The target is an F-box domain-containing protein from Rotaria sp. Silwood2, possibly just one domain of it: MSERKCQKTTQINEENRILNTTTITKFEHLPNELILTCFTYFDFYRLYEIFFGLNQHLNELILNQAKIYINLCSIPHGKFLTFCFKLNQLTTIGKNYPLSIQTWDEDKFNLILNDDFTKDKFSKLKSLSISNIKVSTLTDILFDETTKLYETLERLSLENEISGEDYEIEGKSQSNE

The starting antibody Fv, with heavy (H:) and light (L:) chains each numbered sequentially: VH: EVKLVESEGGLVQPGSSMKFSCTASGFTFKRYFMAWVRQVPGKGLEWVANILGYNGDADYLDSLKSRFIISRDNAKNILYLQMSSLKSEDTATYYCARVSVMGIFDYWGQGTTLTVSS VL: DIVMTQSQKFMSTSVGDRVSVTCKASQNIEKMLAWYQQKPGQSPKALIYSASIRASGVPDRFTGSGSGTDFTLTINNVQSEDLAYFCQQFNDNIFTFGGGTKLEIK

Backbone model:
């Protein structure tokens, strides 16, 4: 049977519900609550990469209603600036803000929480899961006067050692990559 | 006030090496993404390399990665560019720049000129 | 590599005019584009990021527009200085610039 079916919903009747592969591929036909529940299984980079731009309905759900979780360590090398561009779209077009950050990447964490363009986007952050980050960095970010994370954060999870400051010296000996 | 000051430029012969430094002040240097951008006479601007603050991850223009090394000293707030096997096409004004997470170079030094000529 | 093309290298204009500087990307870059101004003998200054958002302290006579491959910087009320304007894209931490457009003030 022709897939020119397009928008012919009535043909989906009882007998052909298994063969209605367009319904299976038409994720947007699910109730919004189920779509939003599925979205919770993805960090923001993957959520945007997979679903944003497929159609306007999904875009509006991401921009306005999805719970936004950031994993800085899931961002491929070289994609960090693209990630920040997408984050800016979320907060300026949709007024949707990240709820959590998970990371062991101190550089990216410092950049997005200190950069003048992005640091105010974390005013609704509830959860922070961190490892391998210097205490001074954590303290500076938690008590930053602009974001005031100490007032809004509900969960702080610390894993592994929070090392001292020797990390800066290592920068001068790093590889070209 | 953010300030970036490049070291003195020079005239060198092809095949030589040169190292530029850039002293940063007015911001917490170690927390920022830093870059070198050059302006080639008659060709305009060309990004050379960038480097993250703590782990030293770096990206390079592909044609330069075998000859150029970006590095930083976070204790001294200095960004470096080590250039080797220099060619006449490397003649340019080199700018130290700070990279915003929005993908722009929001602060620039005044530039330093390298001339590679026999 | 993504090539950024500014087809007009020079534009003649007069103080008070409205001019449009164009920039074309060799492939879709969404809105990942910036505009810079450079005065003779000086380093560039950021004007616009994300195609249309003015950097801090930039007057509203500068307006960025476009998405995908075609971008425009509109300058209202041109001032009495010779200035150059460059577009710049980023993709995968790779940055490329257009060749620049210089305004020549009559």
């Amino acid at each position: 049977m022709s897939e020119r079916k397009c928008q012919k919903t009535t043909q989906i009747n009882e007998e052909n519900r298994i063969l209605n592969t367009t319904t299976i591929t038409k994720f947007e036909h699910l109730p919004n609550e189920l779509i939003l529940t599925c979205f919770t299984y993805f960090d923001f980079y993957r959520l945007y990469e997979i679903f944003f731009g497929l159609n306007q309905h999904l875009n509006e759900l991401i921009l306005n209603q999805a719970k936004i979780y950031i994993n800085l360590c899931s961002i491929p090398h070289g994609k960090f600036l693209t990630f920040c561009f997408k984050l800016n779209q979320l907060t300026t077009i949709g007024k949707n803000y990240p709820l959590s950050i998970q990371t062991w990447d101190e550089d990216k964490f410092n950049l997005i929480l200190n950069d003048d363009f992005t640091k105010d986007k974390f005013s609704k952050l509830k959860s922070l899961s961190i490892s391998n980050i210097k205490v001074s960095t954590l303290t500076d970010i938690l008590f930053d006067e602009t974001t005031k994370l100490y007032e809004t954060l509900e969960r702080l999870s610390l894993e592994n050692e929070i090392s001292g400051e020797d990390y800066e010296i290592e920068g001068k000996s790093q590889s070209n990559e | 006030e953010v300030k970036l000051v490049e070291s003195e430029g020079g005239l060198v012969q092809p095949g030589s090496s040169m190292k530029f430094s850039c002293t940063a002040s007015g911001f917490t240097f170690k927390r920022y993404f830093m870059a070198w951008v050059r302006q080639v006479p008659g060709k305009g601007l060309e990004w050379v390399a960038n480097i993250l603050g703590y782990n030293g991850d770096a990206d390079y223009l592909d044609s330069l990665k075998s000859r150029f090394i970006i590095s930083r000293d976070n204790a001294k707030n200095i960004l470096y560019l080590q250039m080797s096997s220099l060619k006449s096409e490397d003649t340019a004004t080199y700018y130290c720049a700070r990279v915003s997470v929005m993908g722009i170079f929001d602060y620039w030094g005044q530039g330093t000129t390298l001339t590679v000529s026999s | 590599d993504i090539v950024m093309t500014q087809s007009q290298k020079f534009m003649s204009t007069s103080v008070g005019d409205r001019v449009s500087v164009t920039c074309k990307a060799s492939q879709n870059i969404e809105k990942m584009l910036a505009w810079y101004q450079q005065k003779p003998g000086q380093s560039p200054k950021a004007l616009i990021y994300s195609a249309s958002i003015r950097a801090s302290g930039v007057p509203d006579r500068f307006t960025g527009s476009g998405s995908g491959t075609d971008f425009t910087l509109t300058i209202n009320n041109v001032q009495s200085e010779d200035l150059a304007y460059f577009c710049q894209q980023f993709n995968d931490n790779i940055f490329t610039f257009g060749g620049g457009t210089k305004l020549e003030i009559k």

All structures and effects described here come from a structure prediction model, and real binding may differ.

The first design makes the replacement L:F95P in CDR-L3, where the phenylalanine rests against L81 of the target (target residues carry no prefix). The change is predicted to diminish binding. Proline keeps no steady contact, the antibody shifts, and H:R31 leaves N110. Proline's short reach and constrained backbone may both unsettle this loop. The starting sequence remains the current lead.

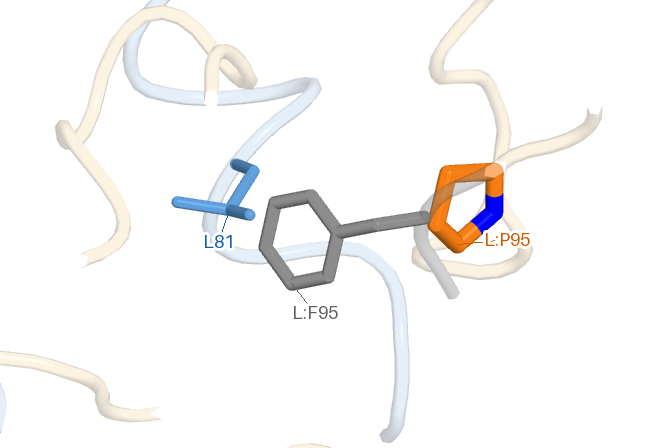
L:F95P beside target L81, with the old side chain in gray, the new one in orange and the target in blue. In every panel, a dashed line is a polar contact in that particular model; the discussion ignores those that don't recur across predictions.

The second design combines H:F33Y in CDR-H1 with H:L52D and H:D57N in CDR-H2. H:F33 packs against L81 and L111, H:L52 lies against D107, and H:D57 only grazes H77. Affinity is expected to stay about the same, so the lead stands. The tyrosine trades L81 for F80, and the asparagine brushes K172. H:D52 puts a negative charge beside D107, normally unfavorable, though the other changes could mask a cost.

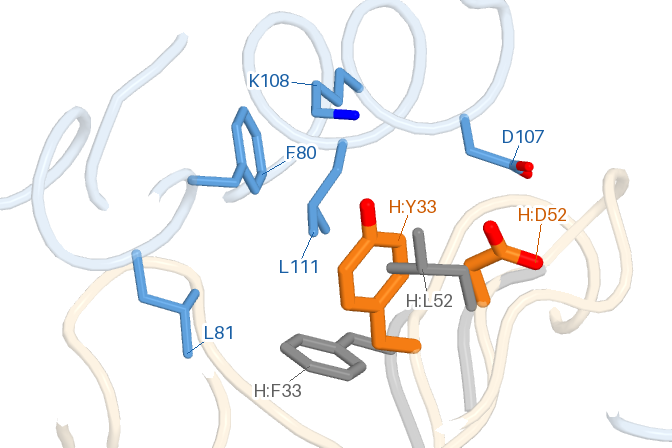
H:F33Y and H:L52D with target F80, L81, D107, K108 and L111.

Next, H:F33Y is joined by H:M102L and L:F95L. Both phenylalanines touch L81, H:F33 also meets L111, and H:M102 in CDR-H3 contacts C84, N88 and F117. Little change in binding is predicted, and none of these is kept. In a shifted pose, the tyrosine adds F80, H:L102 loses C84, and L:L95 has no steady partner. Losing the contact from L:95 is evidently tolerable here, so proline's earlier penalty may owe something to its backbone.

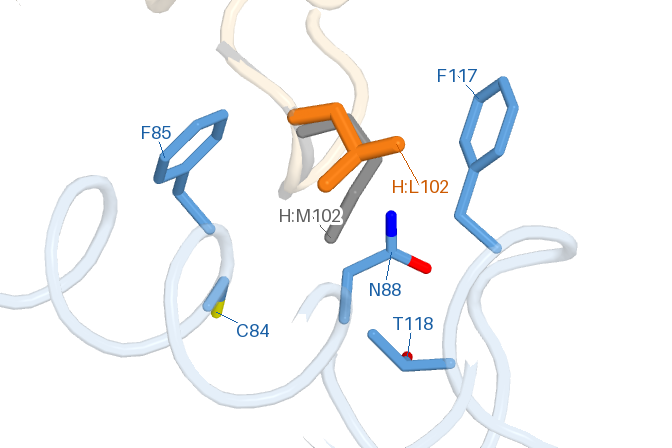
H:M102L with target C84, F85, N88, F117 and T118.

The fourth design tries H:F33W, H:L52S and H:G53E. H:F33 sits on L81 and L111, while H:L52 packs against D107 and H:G53 scarcely reaches it. The set is expected neither to help nor to hurt, and is dropped. Tryptophan exchanges L111 for F80, serine loses steady contact, and glutamate meets D107. The pose moves, and the backbones of H:Y54 and H:N55 lose their hydrogen bonds to D107. The contacts do not explain why this costs so little.

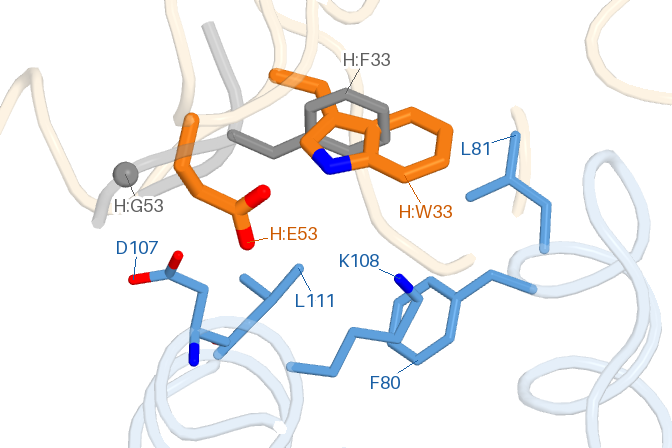
H:F33W and H:G53E with target F80, L81, D107, K108 and L111.

H:M102L now appears alone, replacing the methionine that contacts C84, N88 and F117. Predicted binding is essentially unchanged, as is the lead. Leucine reaches the same partners, suggesting that either of these similarly sized hydrophobic side chains can fill the space.

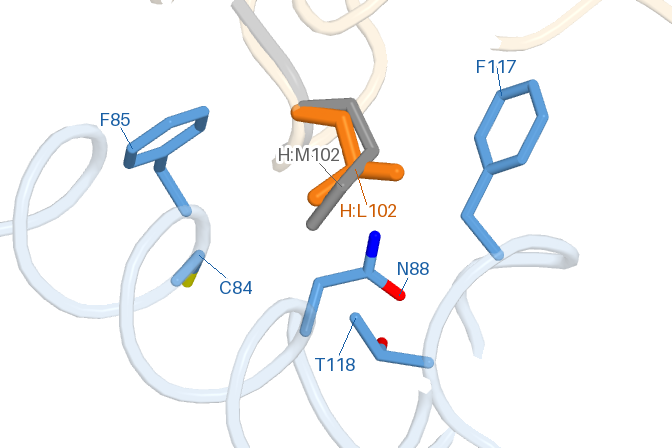
H:M102L with target C84, F85, N88, F117 and T118.

The sixth design makes L:K31W in CDR-L1, where the lysine lies against F85. This replacement is expected to reduce affinity and is discarded. Tryptophan still touches F85, but the pose shifts and H:M102 moves from C84 to F85. A flexible lysine may fit this spot more easily than a rigid ring system.

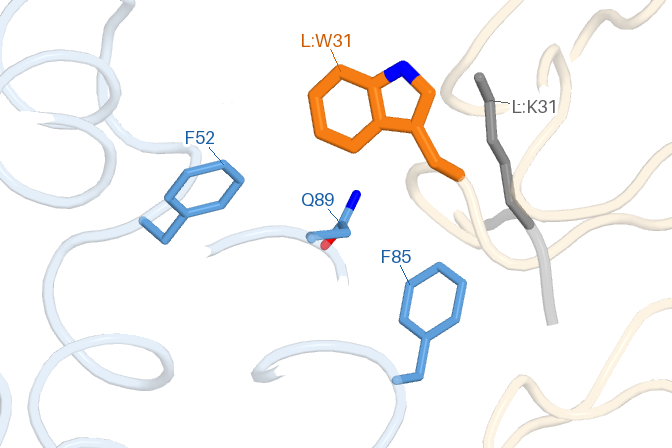
L:K31W with target F52, F85 and Q89.

The seventh design brings together H:L52I, L:K31D and L:M32F. The original residues contact, respectively, D107, F85, and both T82 and F85. Together the replacements are predicted to diminish binding, so the lead holds. Those contacts survive in a shifted pose, while L:D31 adds a hydrogen bond to Q89 and L:F32 reaches K86. Extra contacts therefore do not guarantee a better prediction. Losing L:K31 again is a possible cause, but the other replacements could be responsible.

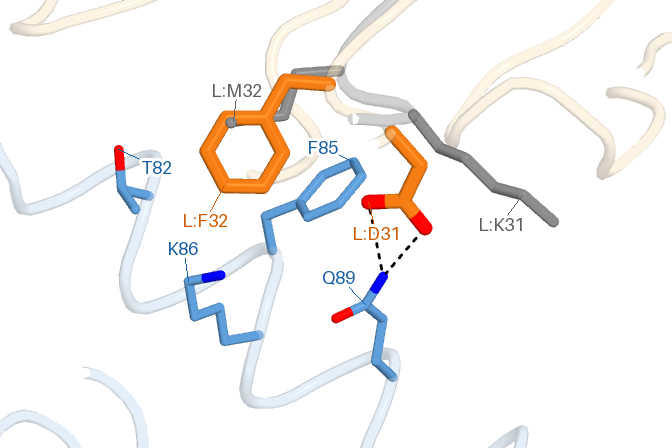
L:M32F and L:K31D with target T82, F85, K86 and Q89.

H:I104F alters a CDR-H3 residue that packs against F117. Affinity is expected to hold roughly steady, and the isoleucine stays. The new ring also meets F117, but the pose changes, breaking the hydrogen bonds from H:Y32 to the N114 backbone and from the H:V101 backbone to D115. Any benefit of pairing aromatic rings may be offset by those losses.

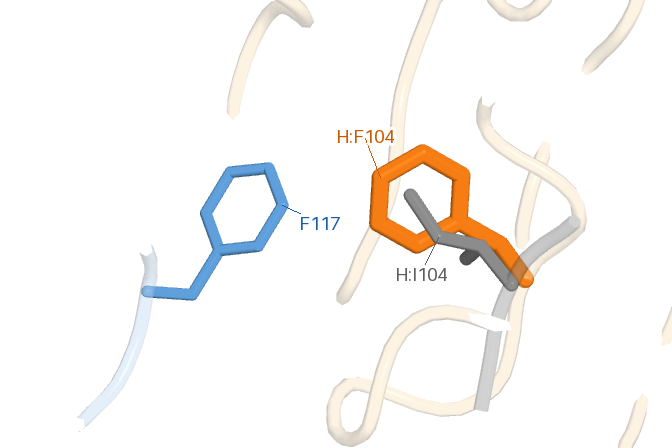
H:I104F beside target F117.

The ninth design combines H:G53S, H:D57S and H:S100G. H:G53 and H:D57 only brush D107 and H77, respectively, whereas H:S100 rests on F117. No appreciable change in binding is predicted, and the set is left behind. None of the new residues makes a firm contact, and the hydrogen bonds to N114 and D115 again disappear as the pose shifts. H:V101 picks up F117 and H:F33 gains F80, which may compensate.

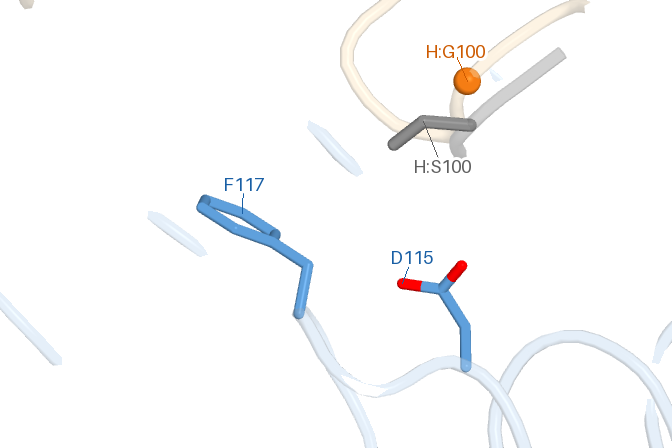
H:S100G with target D115 and F117.

The tenth design makes H:Y32F, H:F33D and H:Y54W. H:Y32 hydrogen-bonds to the N114 backbone, and H:F33 covers L81 and L111. H:Y54 contacts E106, D107, N110 and K134, with its backbone bonded to D107. The combination is expected to hurt and is not adopted. H:F32 packs against N114 and D115 without the hydrogen bond, H:D33 hardly reaches L111, and H:W54 retains only packing with D107 and N110. CDR-L3 also loses its hold on G78. Putting a charge against a hydrophobic patch is a plausible cause, although its effect is not isolated.

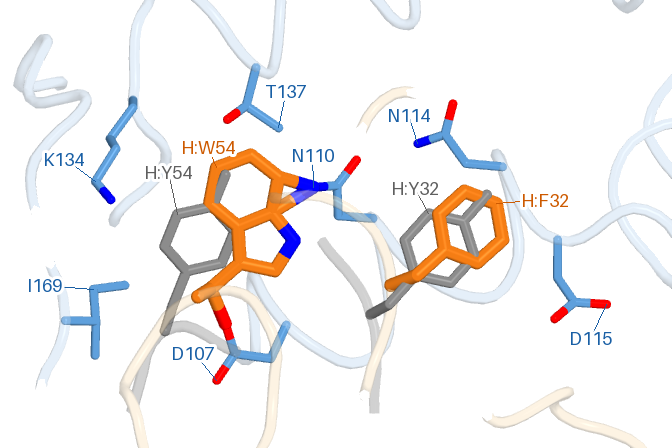
H:Y54W and H:Y32F with target residues including D107, N110, N114, D115 and K134.

The eleventh design changes CDR-H3 through H:V99L, H:M102L and H:D106H. H:V99 has no steady target contact, H:M102 meets C84, N88 and F117, and H:D106 grazes F117. This set is predicted to boost binding and becomes the current lead. The replaced residues gain no partners, and H:L102 loses C84. Elsewhere, H:F33 gains F80, H:L52 gains L111, and L:N93 hydrogen-bonds to the L81 backbone. Since H:M102L was neutral alone, the other replacements probably contribute, perhaps by adjusting the loop or removing negative charge near the target's D115 and D116.

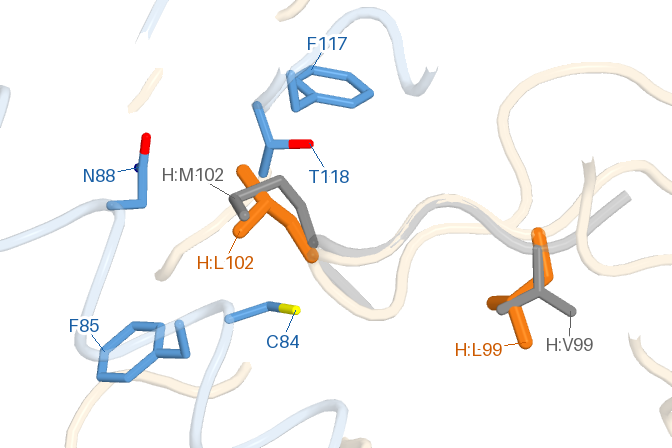
H:M102L and H:V99L with target C84, F85, N88, F117 and T118.

On this new lead, the twelfth design tries H:R31Q, H:Y32T and L:F90I. H:R31 forms a salt bridge with D140 and packs against N110 and N114. H:Y32 now only skims L111, N114 and D115, and L:F90 contacts L81 and F85. Expected affinity is about level with the lead, which is retained. Glutamine gives up the salt bridge but hydrogen-bonds to N114, threonine barely reaches L111, and isoleucine has no steady contact. The pose shifts, and H:V101 takes over F80 from H:F33. These exchanges only partly explain the tolerance.

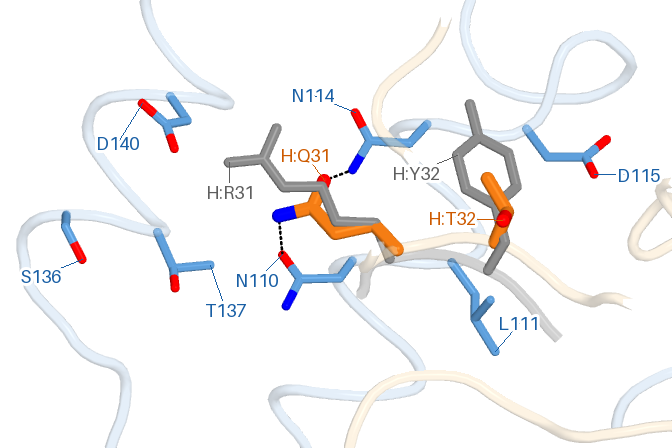
H:R31Q and H:Y32T with target residues including N110, L111, N114 and D140.

The thirteenth design combines H:Y32H, H:D57N and L:M32K. H:Y32 lightly touches L111, N114 and D115, H:D57 sits near the like-charged D105, and L:M32 packs against T82 and F85. The replacements are expected to enhance affinity, and all pass into the current lead. Histidine remains peripheral, while asparagine removes the charge pairing with D105. Lysine preserves the packing and adds a hydrogen bond to T82, and H:S100 gains one to D115. Less repulsion and added polar contacts could both matter, though H:D57N brought no net gain in its earlier combination.

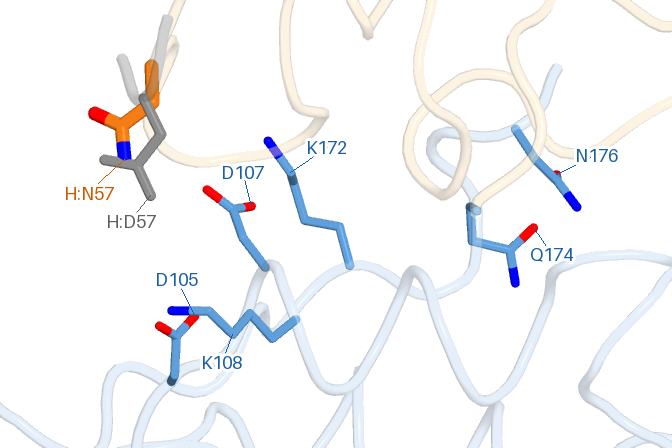
H:D57N with target residues including D105, D107, K172 and Q174.

The fourteenth design makes H:L52F, where the leucine contacts D107 and L111. The replacement is predicted to boost binding and is carried forward. Phenylalanine keeps both partners and extends to H77 and F80. Nearby, H:F33 regains F80, H:Y54 packs against D107, and the H:G53 backbone hydrogen-bonds to it. The ring probably fills space that leucine leaves open, steadying CDR-H2. Aspartate, serine and isoleucine, each tried only in combination, reached neither H77 nor F80.

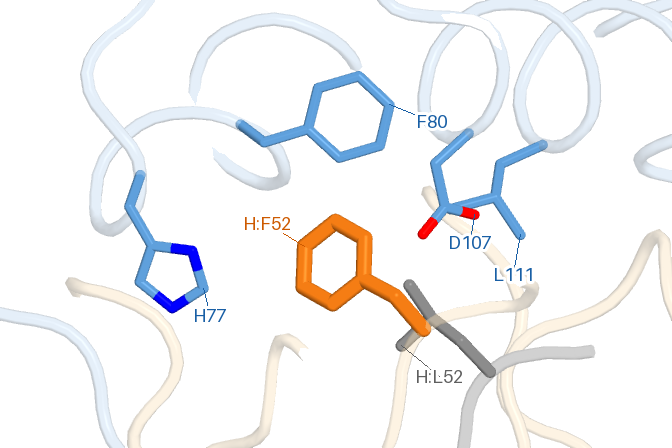
H:L52F with target H77, F80, D107 and L111.

This is the best design overall, and it is predicted to bind far better than the start. It carries H:Y32H, H:L52F, H:D57N, H:V99L, H:M102L, H:D106H and L:M32K.

Its sequence is: VH: EVKLVESEGGLVQPGSSMKFSCTASGFTFKRHFMAWVRQVPGKGLEWVANIFGYNGNADYLDSLKSRFIISRDNAKNILYLQMSSLKSEDTATYYCARLSVLGIFHYWGQGTTLTVSS VL: DIVMTQSQKFMSTSVGDRVSVTCKASQNIEKKLAWYQQKPGQSPKALIYSASIRASGVPDRFTGSGSGTDFTLTINNVQSEDLAYFCQQFNDNIFTFGGGTKLEIK

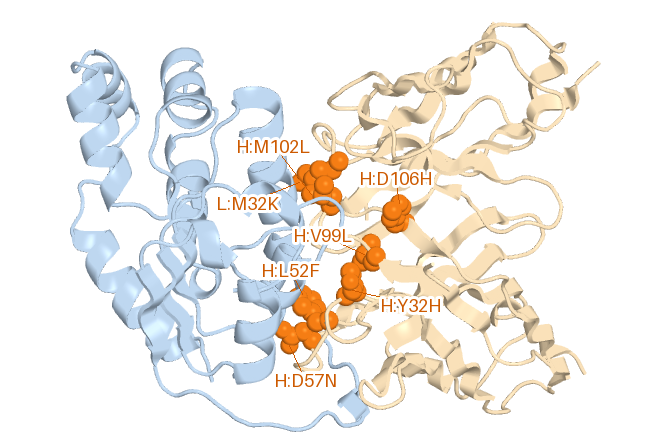
The whole final complex, with the target in pale blue, the binder in pale orange and the changed side chains as orange spheres.

Its confidently modelled interface also includes CDR-H2 and neighboring framework residues lying along the target's D166 to Q174 stretch, with several backbone hydrogen bonds. No single replacement can be credited with that feature.

For this target, the predictions favor hydrophobic coverage of F80, L81, C84, F85, L111 and F117. Aromatic residues at H:33 and H:52 suit the patch around F80 and L111, with the clearest evidence for H:F52. L:F90 and L:F95 cover L81, while H:V101, leucine or methionine at H:102, and H:I104 cover the surface from C84 to F117. Around this core, the favored design offers backbone hydrogen bonds from CDR-H2 to D107, a neutral H:57, and lysines at L:31 and L:32 that lie along F85. Salt bridges such as H:R31 with D140 and L:D92 with K79 complete the rim, although the former appears replaceable. The predictions argue against proline at L:95 and tryptophan at L:31. Less firmly, because these were tested only in combination, they discourage aspartate at H:33 or L:31, tryptophan at H:54 and phenylalanine at L:32.